Interviewer: The target is the fucose-specific lectin from Penicillium, possibly just one domain of it. Target sequence: MKEESDNRSLEDEIVHPSTASSTIANGEILVVSEDINGANHGDVLISSATNPSKTVYQVTSNISINRRKPKLVLSHDGKLIAHLFHHWMTGYKIGVDRYGSGDESRMQWVELKRDGFATLKKSYSFDWNGRTYILARMRGENGHGTDSELNKGWRNYKVVEKDGEPVAIFTADASEKDKGILALRSGLDPDVKVFAVIAIMEWREVARRQRHTAGGVVS
The binder is a nanobody. Starting sequence: QVQLVESGGGLVQAGGSLRLSCAASGSTFSNLLMGWYRQAPGKQRDFLAVIAYVGINTYADSVKGRFTISRDNAKNTAYLQMNSLKVEDTAVYYCAAFEPGKGIFTYWGQGTQVTVSS

Here is the predicted structure of the unmutated complex.
């Protein structure tokens, strides 16, 4: 039964806006905002909500078509701590060195795989230390089926431990949907924290590019 | 634009409890990060607790286990439940709110006095 429960658990664990679970309490709360000094429009700063002058991460997007270069780079204190590449046709490969050592032999790699070749719902997963983590949109409630809520959920993303609680939740700002709040569960494996952050930031960046693409309808 | 109104402060005996409320009006509450701070005379404002719309929160170490932040999104209100109060908790308590598009905590209430007597 283990394969069936990961998709159903993710959808069943969508956090409703009007209710909060104390099981996700005591997390780290971060603010995702535009890097006004960044080279690219998709560049962001991730700051501590409790100490806003403290930048926790910088996110740089690569606009080059060179697939040998990382699509997204996560930095702390000017040091690369993670980078994300396209992998296969629909997935990603994420490397993490959370201390920013610069030593390639210390880089830890996971594949962020597209789940559900046979499902209509887009989700990704990665495995780390015997556990599976799922990146998906948060499902909302509405009386008009899933299309309207899917559009709202497109802007809100979570990483959930399979058969467990949310690890990370990104909630987009209502008016400036490229910005928002990133909440992280306390007590995370430090590498999982970094994997979750860059994975969510990639989905946020994909959504941003779709909204800013000229000549098309973007949600 | 966003107005924050604190209530629930007052005088309480050590070991007692108080519940502070912060009603928010104006902007879209669903995107507000709500927080509580306090300031004792002659000191800097100290962070206490902060809560996101989906209920994920964090606390300063000094109040973990004694204080609980919550929010009622239907009422646009955040709460701070303070238990096992100590004389050292005497301060003016401030509600704060953050709107992501505007940067850090942009909105502050006027504060409510909490006095803990021995």
């Amino acid at each position: 039964m283990k394969e069936e429960s990961d998709n159903r658990s993710l959808e069943d664990e969508i956090v409703h806006p009007s209710t909060a679970s104390s099981t996700i309490a005591n997390g780290e709360i971060l603010v995702v905002s535009e890097d006004i000094n960044g080279a690219n429009h998709g560049d962001v700063l991730i700051s501590s909500a409790t100490n806003p002058s403290k930048t926790v991460y910088q996110v740089t997007s690569n606009i080059s078509i060179n697939r040998r270069k990382p699509k997204l780079v996560l930095s702390h204190d000017g040091k690369l701590i993670a980078h994300l590449f396209h992998h296969w046709m629909t997935g990603y490969k994420i490397g993490v060195d959370r201390y920013g050592s610069g030593d390639e032999s210390r880089m830890q790699w996971v594949e962020l795989k597209r789940d559900g070749f046979a499902t209509l719902k887009k989700s990704y997963s990665f495995d780390w230390n015997g556990r599976t983590y799922i990146l998906a949109r948060m499902r909302g409630e509405n009386g008009h089926g899933t299309d309207s809520e899917l559009n709202k959920g497109w802007r809100n993303y979570k990483v959930v431990e399979k058969d467990g609680e949310p690890v990370a939740i990104f909630t987009a700002d209502a008016s400036e949907k490229d910005k928002g709040i990133l909440a992280l569960r306390s007590g995370l494996d430090p590498d999982v924290k970094v994997f979750a952050v860059i994975a969510i930031m990639e989905w946020r960046e994909v959504a941003r590019r779709q909204r800013h693409t000229a000549g098309g309808v973007v949600s | 634009q966003v107005q924050l109104v604190e209530s629930g402060g007052g005088l309480v005996q050590a070991g007692g409890s108080l519940r502070l409320s912060c009603a928010a009006s104006g902007s879209t509450f669903s995107n507000l990060l709500m927080g509580w701070y306090r300031q004792a005379p002659g000191k800097q404002r100290d962070f206490l607790a902060v809560i996101a719309y989906v209920g994920i929160n964090t606390y300063a170490d000094s109040v973990k286990g004694r204080f609980t932040i919550s929010r009622d999104n239907a009422k646009n209100t955040a709460y701070l439940q303070m238990n096992s109060l100590k004389v050292e908790d005497t301060a003016v308590y401030y509600c704060a709110a953050f709107e992501p598009g505007k940067g850090i905590f942009t909105y502050w209430g006027q504060g409510t006095q909490v006095t803990v007597s021995s």
Every structure and every outcome we discuss is a model's computed opinion of the interface, not a laboratory measurement, so whether any of these designs really binds is unknown. Take Y53 in CDR2 first: what does Y53S do?

Designer: It is predicted to be tolerated, with no real change, so the starting design remains the current lead. Y53 has no steady contact with the target there, and S53 only grazes the target's A174. The pose shifts: the binder's Y37 gains a hydrogen bond to the backbone of A49 and V50 settles against I29, while I56 loses its contact with A183. Perhaps the swap costs little because the tyrosine's large aromatic side chain has no firm hold to lose.

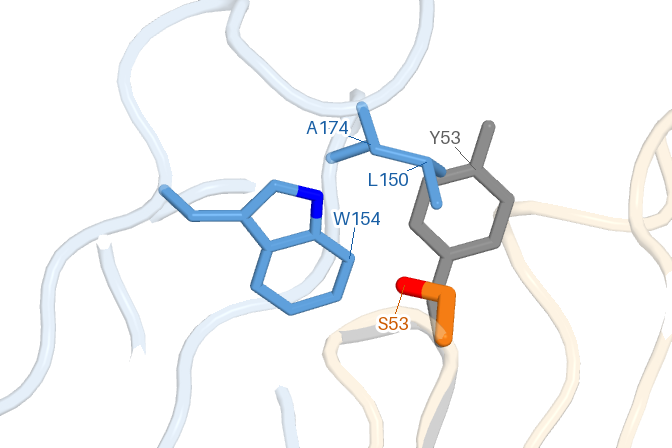
Close-up of Y53S, with the old side chain in gray, the new one in orange and the target's L150, W154 and A174 in blue. Throughout, dashed lines are the polar contacts of just the one model drawn; the discussion ignores those that don't recur across predictions.

Interviewer: Now CDR3, which has a glycine at position 101. What about G101S?

Designer: This mutant far outperforms the starting design in silico, and it becomes the current lead. G101 makes only slight contact with the target's K179. S101 rests against E176, and its backbone hydrogen-bonds to K179. The pose moves too, bringing the binder's Y53 against L150. One inference is that a small polar side chain suits this charged patch better than a glycine, which has no side chain to offer.

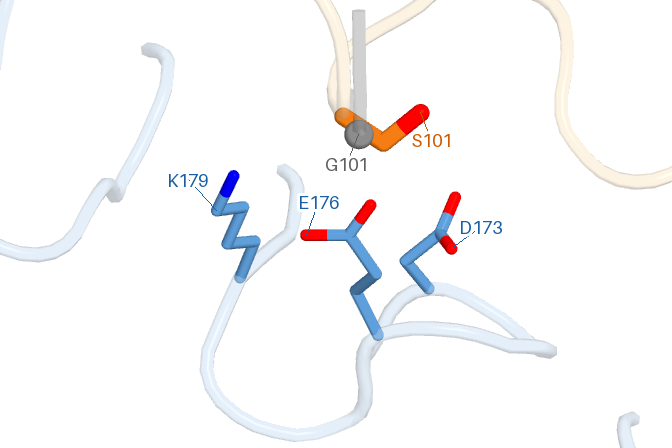
Close-up of G101S beside the target's D173, E176 and K179.

Interviewer: Next door is P100, also in CDR3. How does P100R fare on top of that?

Designer: The swap is predicted to be severely damaging, and the current lead stays as it is. P100 sits against the target's I181, a nonpolar residue. With R100, the model can't settle on a placement for the binder, so there are no new contacts to read. A long, charged side chain is probably a poor replacement for a compact nonpolar one beside an isoleucine.

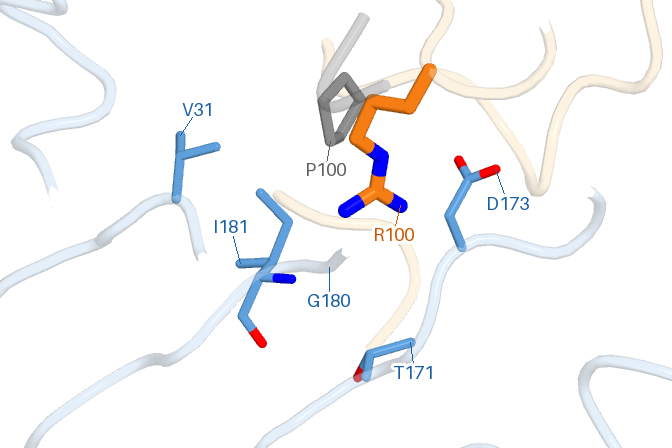
Close-up of P100R, laid onto the earlier pose, near the target's V31, T171, D173, G180 and I181.

Interviewer: Back to CDR2, where G55 lies between V54 and I56. What happens with G55T?

Designer: The modelled interface deteriorates, so the swap is dropped. That is surprising if you only count contacts. G55 merely brushes the target's S22, whereas the T55 side chain hydrogen-bonds to the backbone of S22 and leans on T23. Meanwhile the pose shifts, and Y53 trades L150 for T171. The listed contacts don't explain the decline. A possible reason is that any side chain is bulkier than glycine's single hydrogen, and this spot may have little room for it.

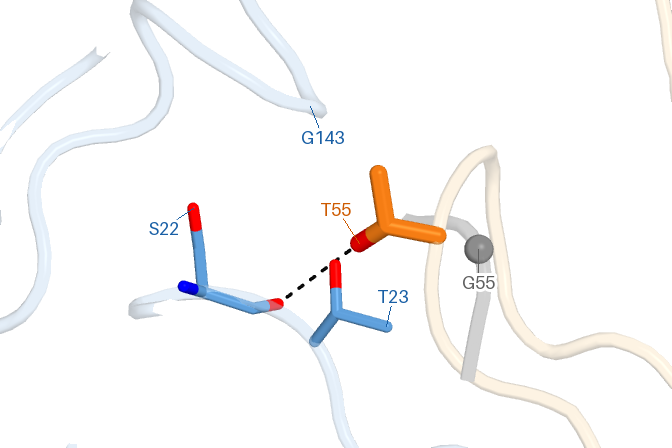
Close-up of G55T with the target's S22, T23 and G143.

Interviewer: Y53 now has a partner in L150. What does Y53F do in the current lead?

Designer: It is predicted to be tolerated, about level with the current lead, which we keep. Y53 lies against the target's H144 and L150, and F53 has no steady contact with either. Phenylalanine keeps the aromatic ring and loses only the hydroxyl, yet the contact disappears without a matching penalty. That suggests this contact contributes little to the predicted binding.

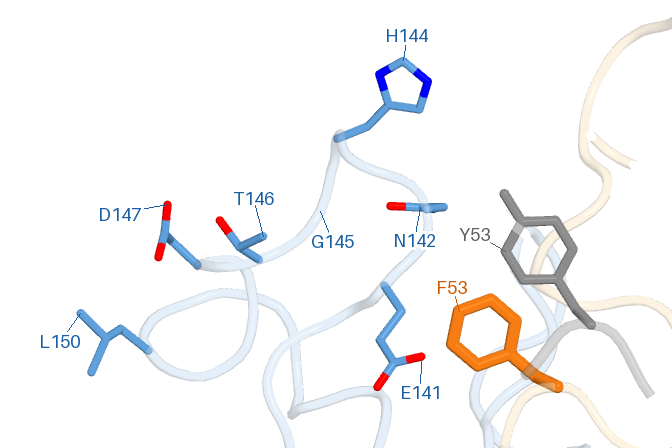
Close-up of Y53F near the target's E141, N142, H144, G145, T146, D147 and L150.

Interviewer: T58 is at the far end of CDR2. How about T58E?

Designer: No meaningful change: the mutant performs on a par with the current lead in silico, and the lead stands. The T58 side chain hydrogen-bonds to the backbone of the target's G27. After a shift in pose, the E58 side chain makes its bond to the backbone of I29 instead. Both side chains are polar, which probably lets each find a backbone partner on this strand.

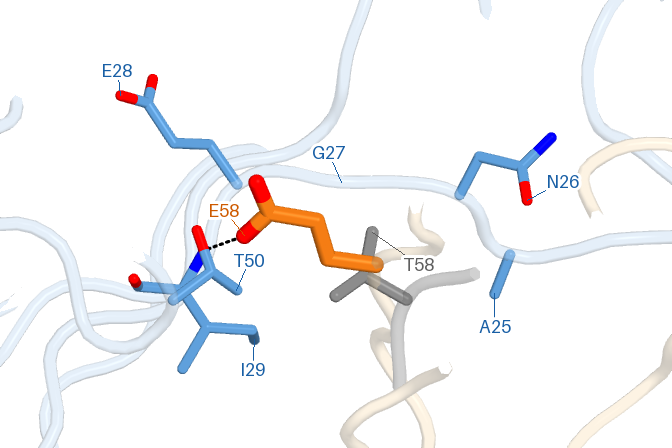
Close-up of T58E along the target's A25, N26, G27, E28, I29 and T50.

Interviewer: F105 is in CDR3, towards its end. What does F105L do?

Designer: It is predicted to be heavily damaging, and the current lead is unchanged. F105 has only a marginal contact with the target's A49, but with L105 the model finds no placement it trusts. So slight a contact can't account for so large a drop. Leucine is nonpolar too, but it is smaller and has no aromatic ring, so the ring may matter mostly within the binder itself.

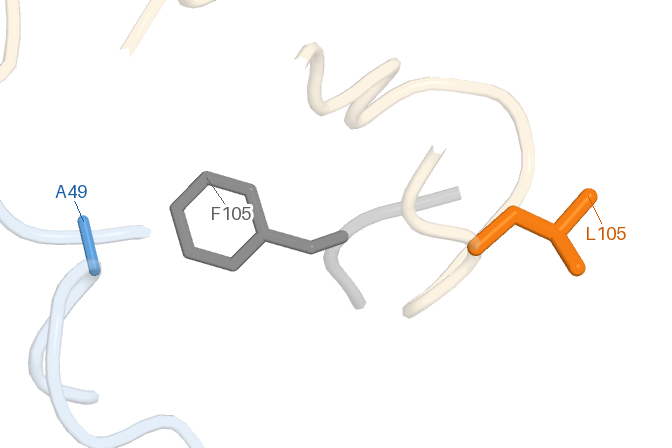
Close-up of F105L, laid onto the earlier pose, by the target's A49.

Interviewer: Return to position 58 with a smaller change. What is the result of T58S?

Designer: The mutant underperforms in silico, so T58 stays. The contact looks the same on paper: the S58 side chain still hydrogen-bonds to the backbone of the target's G27, though the pose shifts. The bond therefore doesn't explain the result. Serine is smaller than both threonine and the tolerated glutamate, so missing bulk may be part of it.

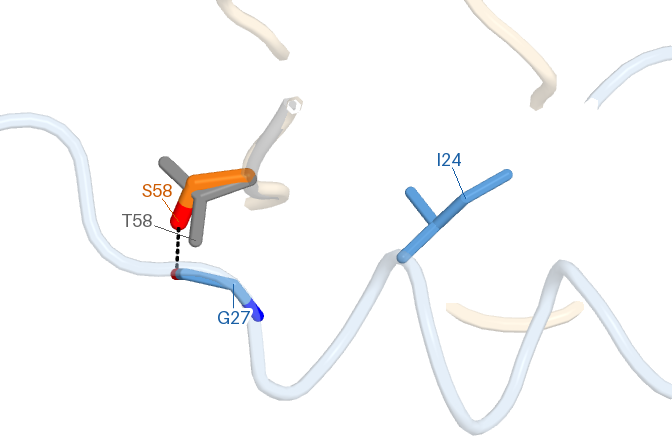
Close-up of T58S beside the target's I24 and G27.

Interviewer: L33 is in CDR1, and it has been nonpolar throughout. What about L33M?

Designer: The modelled interface deteriorates, and leucine is kept. L33 sits against the target's I29 and I181. M33 touches both and reaches A49 as well, in a shifted pose. On contacts alone you would expect no loss, so they leave this one unexplained. Both side chains are nonpolar, so polarity is unlikely to be the answer; the difference in shape may be.

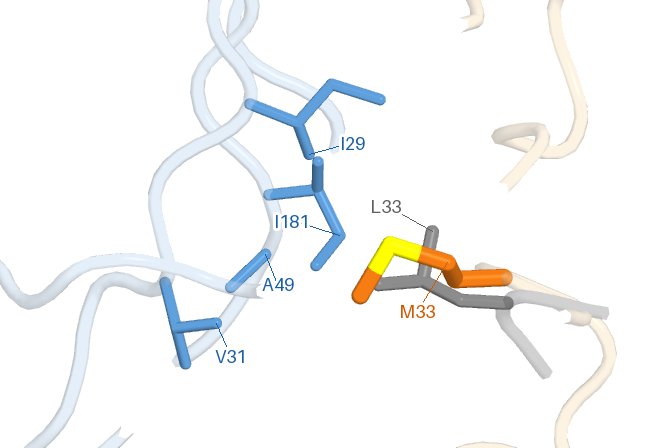
Close-up of L33M with the target's I29, V31, A49 and I181.

Interviewer: I56 is in the middle of CDR2. How does I56T do?

Designer: It is predicted to be advantageous, and the mutant takes over as the current lead. I56 touches only the target's A183. The T56 side chain hydrogen-bonds to the backbone of I24 and also rests against I24, G27, I29 and A183. With the shift in pose, S30 hydrogen-bonds to D173, L32 moves against D173, and the backbone of V54 bonds to T23. A plausible reason is that threonine has a polar group to offer the exposed strand backbone, and isoleucine does not.

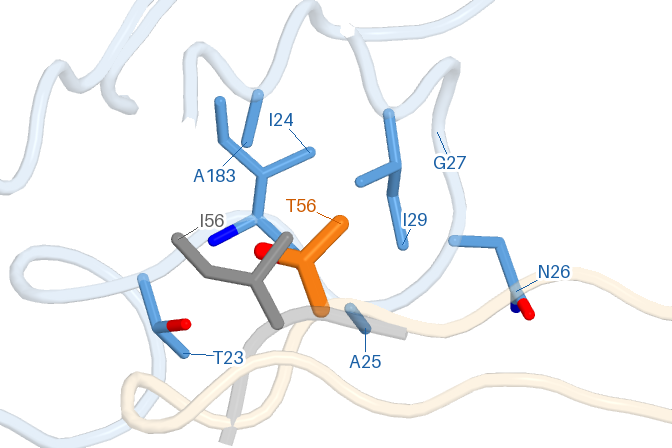
Close-up of I56T among the target's T23, I24, A25, N26, G27, I29 and A183.

Interviewer: L32 in CDR1 now has more to do. What about L32F?

Designer: This mutant underperforms the current lead in silico, so L32 is retained. The leucine lies against the target's T171, D173 and I181. F32 keeps no steady contact with any of them, and S30 loses its hydrogen bond to D173. Phenylalanine is also nonpolar, but larger, so the likeliest explanation is that it doesn't fit where leucine does.

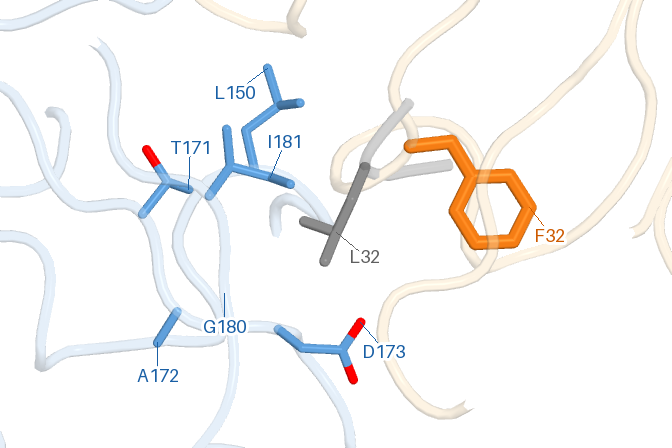
Close-up of L32F near the target's L150, T171, A172, D173, G180 and I181.

Interviewer: Between T56 and T58 sits N57. What does N57T do?

Designer: The modelled interface improves, and this mutant becomes the current lead. N57 pairs backbone to backbone with the target's A25 and G27, and T57 keeps that pairing. Its side chain adds hydrogen bonds to the backbone of A25 and to N26, and the backbone of T56 now pairs with that of I24. Threonine is also less polar than asparagine, which may suit this stretch of the target; the contacts alone can't say which difference matters.

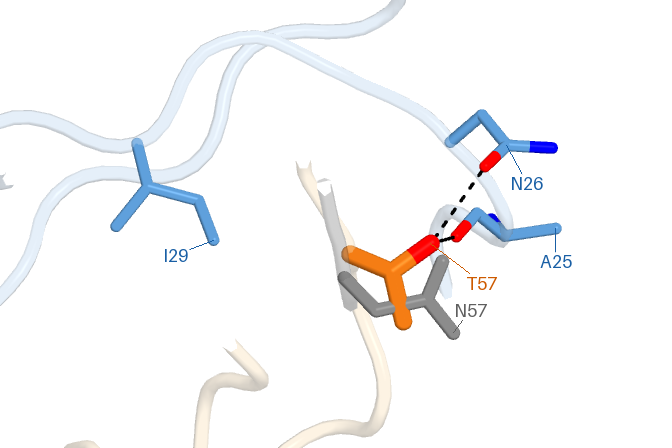
Close-up of N57T against the target's A25, N26 and I29.

Interviewer: Then test that side chain directly. What happens with T57A?

Designer: It is predicted to be tolerated, roughly equal to the current lead, which keeps T57. A57 still pairs backbone to backbone with the target's A25 and G27, but both side-chain hydrogen bonds go, and S101 loses its contact with E176. Those side-chain bonds therefore look dispensable. The backbone pairing, which a small side chain like alanine leaves intact, may be what counts here.

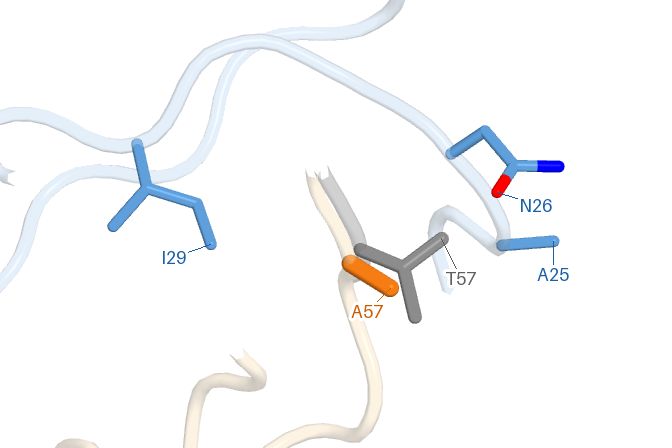
Close-up of T57A with the target's A25, N26 and I29.

Interviewer: N31 in CDR1 is next. How does N31S compare?

Designer: The two are level in silico, so the current lead is left alone. Neither N31 nor S31 has a steady contact with the target, though the pose shifts. One small polar side chain replaces another away from the interface, which probably explains why so little changes.

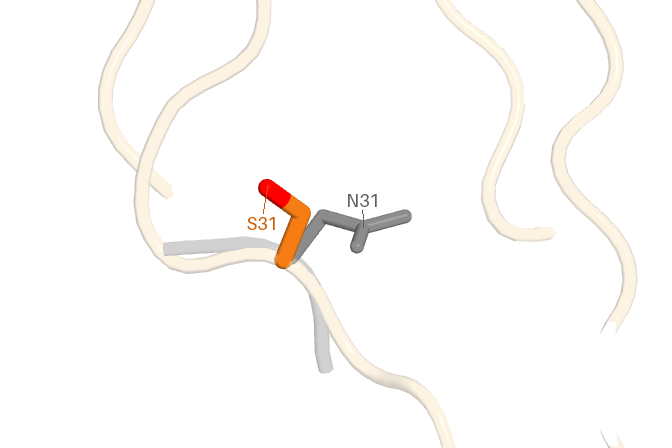
Close-up of N31S, where no target residue is close enough to be drawn.

Interviewer: T106 in CDR3 has no steady target contact either. What about T106I?

Designer: It is predicted to be very damaging, and the current lead holds. I106 doesn't touch the target, but the pose shifts. S30 and N31 gain hydrogen bonds to the target's R155, and N31 gains one to D173, while L32 loses T171, D173 and I181. The new polar bonds evidently don't compensate. Replacing a polar threonine with a nonpolar isoleucine may disturb the loop itself, though the contacts can't prove that.

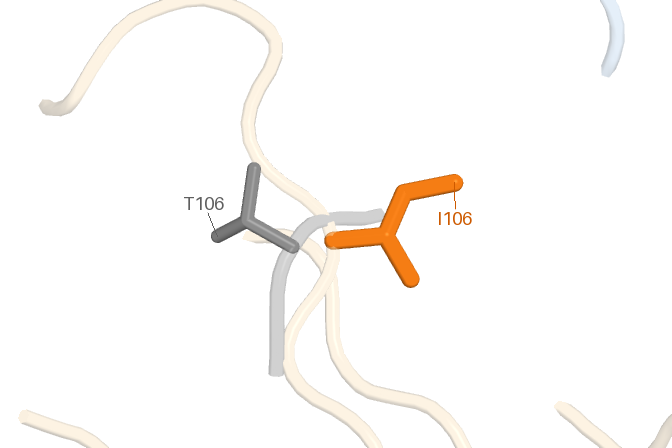
Close-up of T106I, where no target residue is close enough to be drawn.

Interviewer: And V54 in CDR2, with V54I?

Designer: Predicted to be tolerated, with no clear gain or loss, so V54 stays. Valine and isoleucine make the same contacts: a backbone hydrogen bond to the target's T23, and packing against I169. Both are nonpolar and close in size, which is probably why the model hardly separates them, even with a shift in pose.

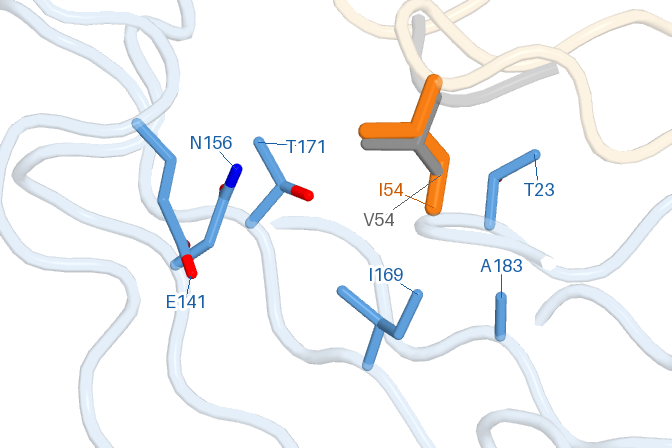
Close-up of V54I beside the target's T23, E141, N156, I169, T171 and A183.

Interviewer: Which design is the overall best?

Designer: The mutant carrying G101S, I56T and N57T together. It is predicted to be far better than the starting design, with a confidently modelled interface. Final sequence: QVQLVESGGGLVQAGGSLRLSCAASGSTFSNLLMGWYRQAPGKQRDFLAVIAYVGTTTYADSVKGRFTISRDNAKNTAYLQMNSLKVEDTAVYYCAAFEPSKGIFTYWGQGTQVTVSS

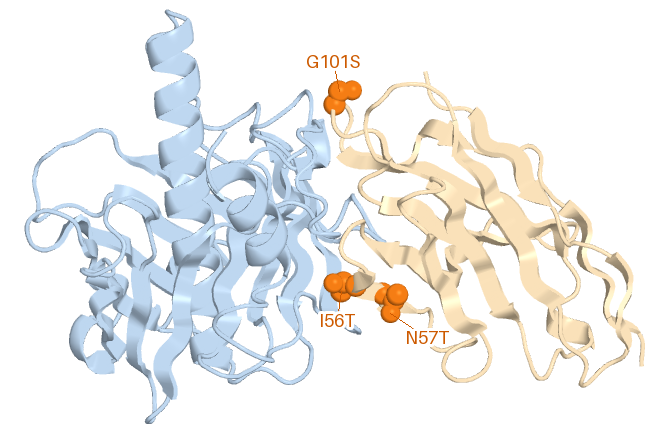
The whole final complex, with the target in pale blue, the binder in pale orange and the changed side chains as orange spheres.

Interviewer: So what does this target want from a binder?

Designer: The predictions favor a CDR2 that runs along the target's I24 to G27. Position 56 does better with threonine, small and polar, than with isoleucine. Position 57 favors threonine over asparagine, and alanine does as well as threonine, so backbone pairing seems to matter more than side-chain bonds. Threonine suits 58, where glutamate is tolerated and serine is not. Valine or isoleucine serves at 54 against I169, glycine is preferred at 55, and 53 is forgiving.

In CDR1, leucine is favored at 32, against T171, D173, G180 and I181, and at 33, against I29 and I181.

In CDR3, serine at 101 brings the largest predicted gain, near E176 and K179, though the pose moves with it and the E176 contact may not be essential. Keep P100, F105 and T106; the last two probably matter more to the loop than to direct contact. F98 against V31 and I181, I104 against P52, and the framework's F47 against T50 also line the modelled interface, but no swap tests them.

What to avoid, by the same predictions: a large charged side chain at 100, a bulkier aromatic at 32, a side chain at 55, loss of the ring at 105 and a nonpolar residue at 106. And don't judge by contacts alone: G55T and L33M both gain some and still come out worse.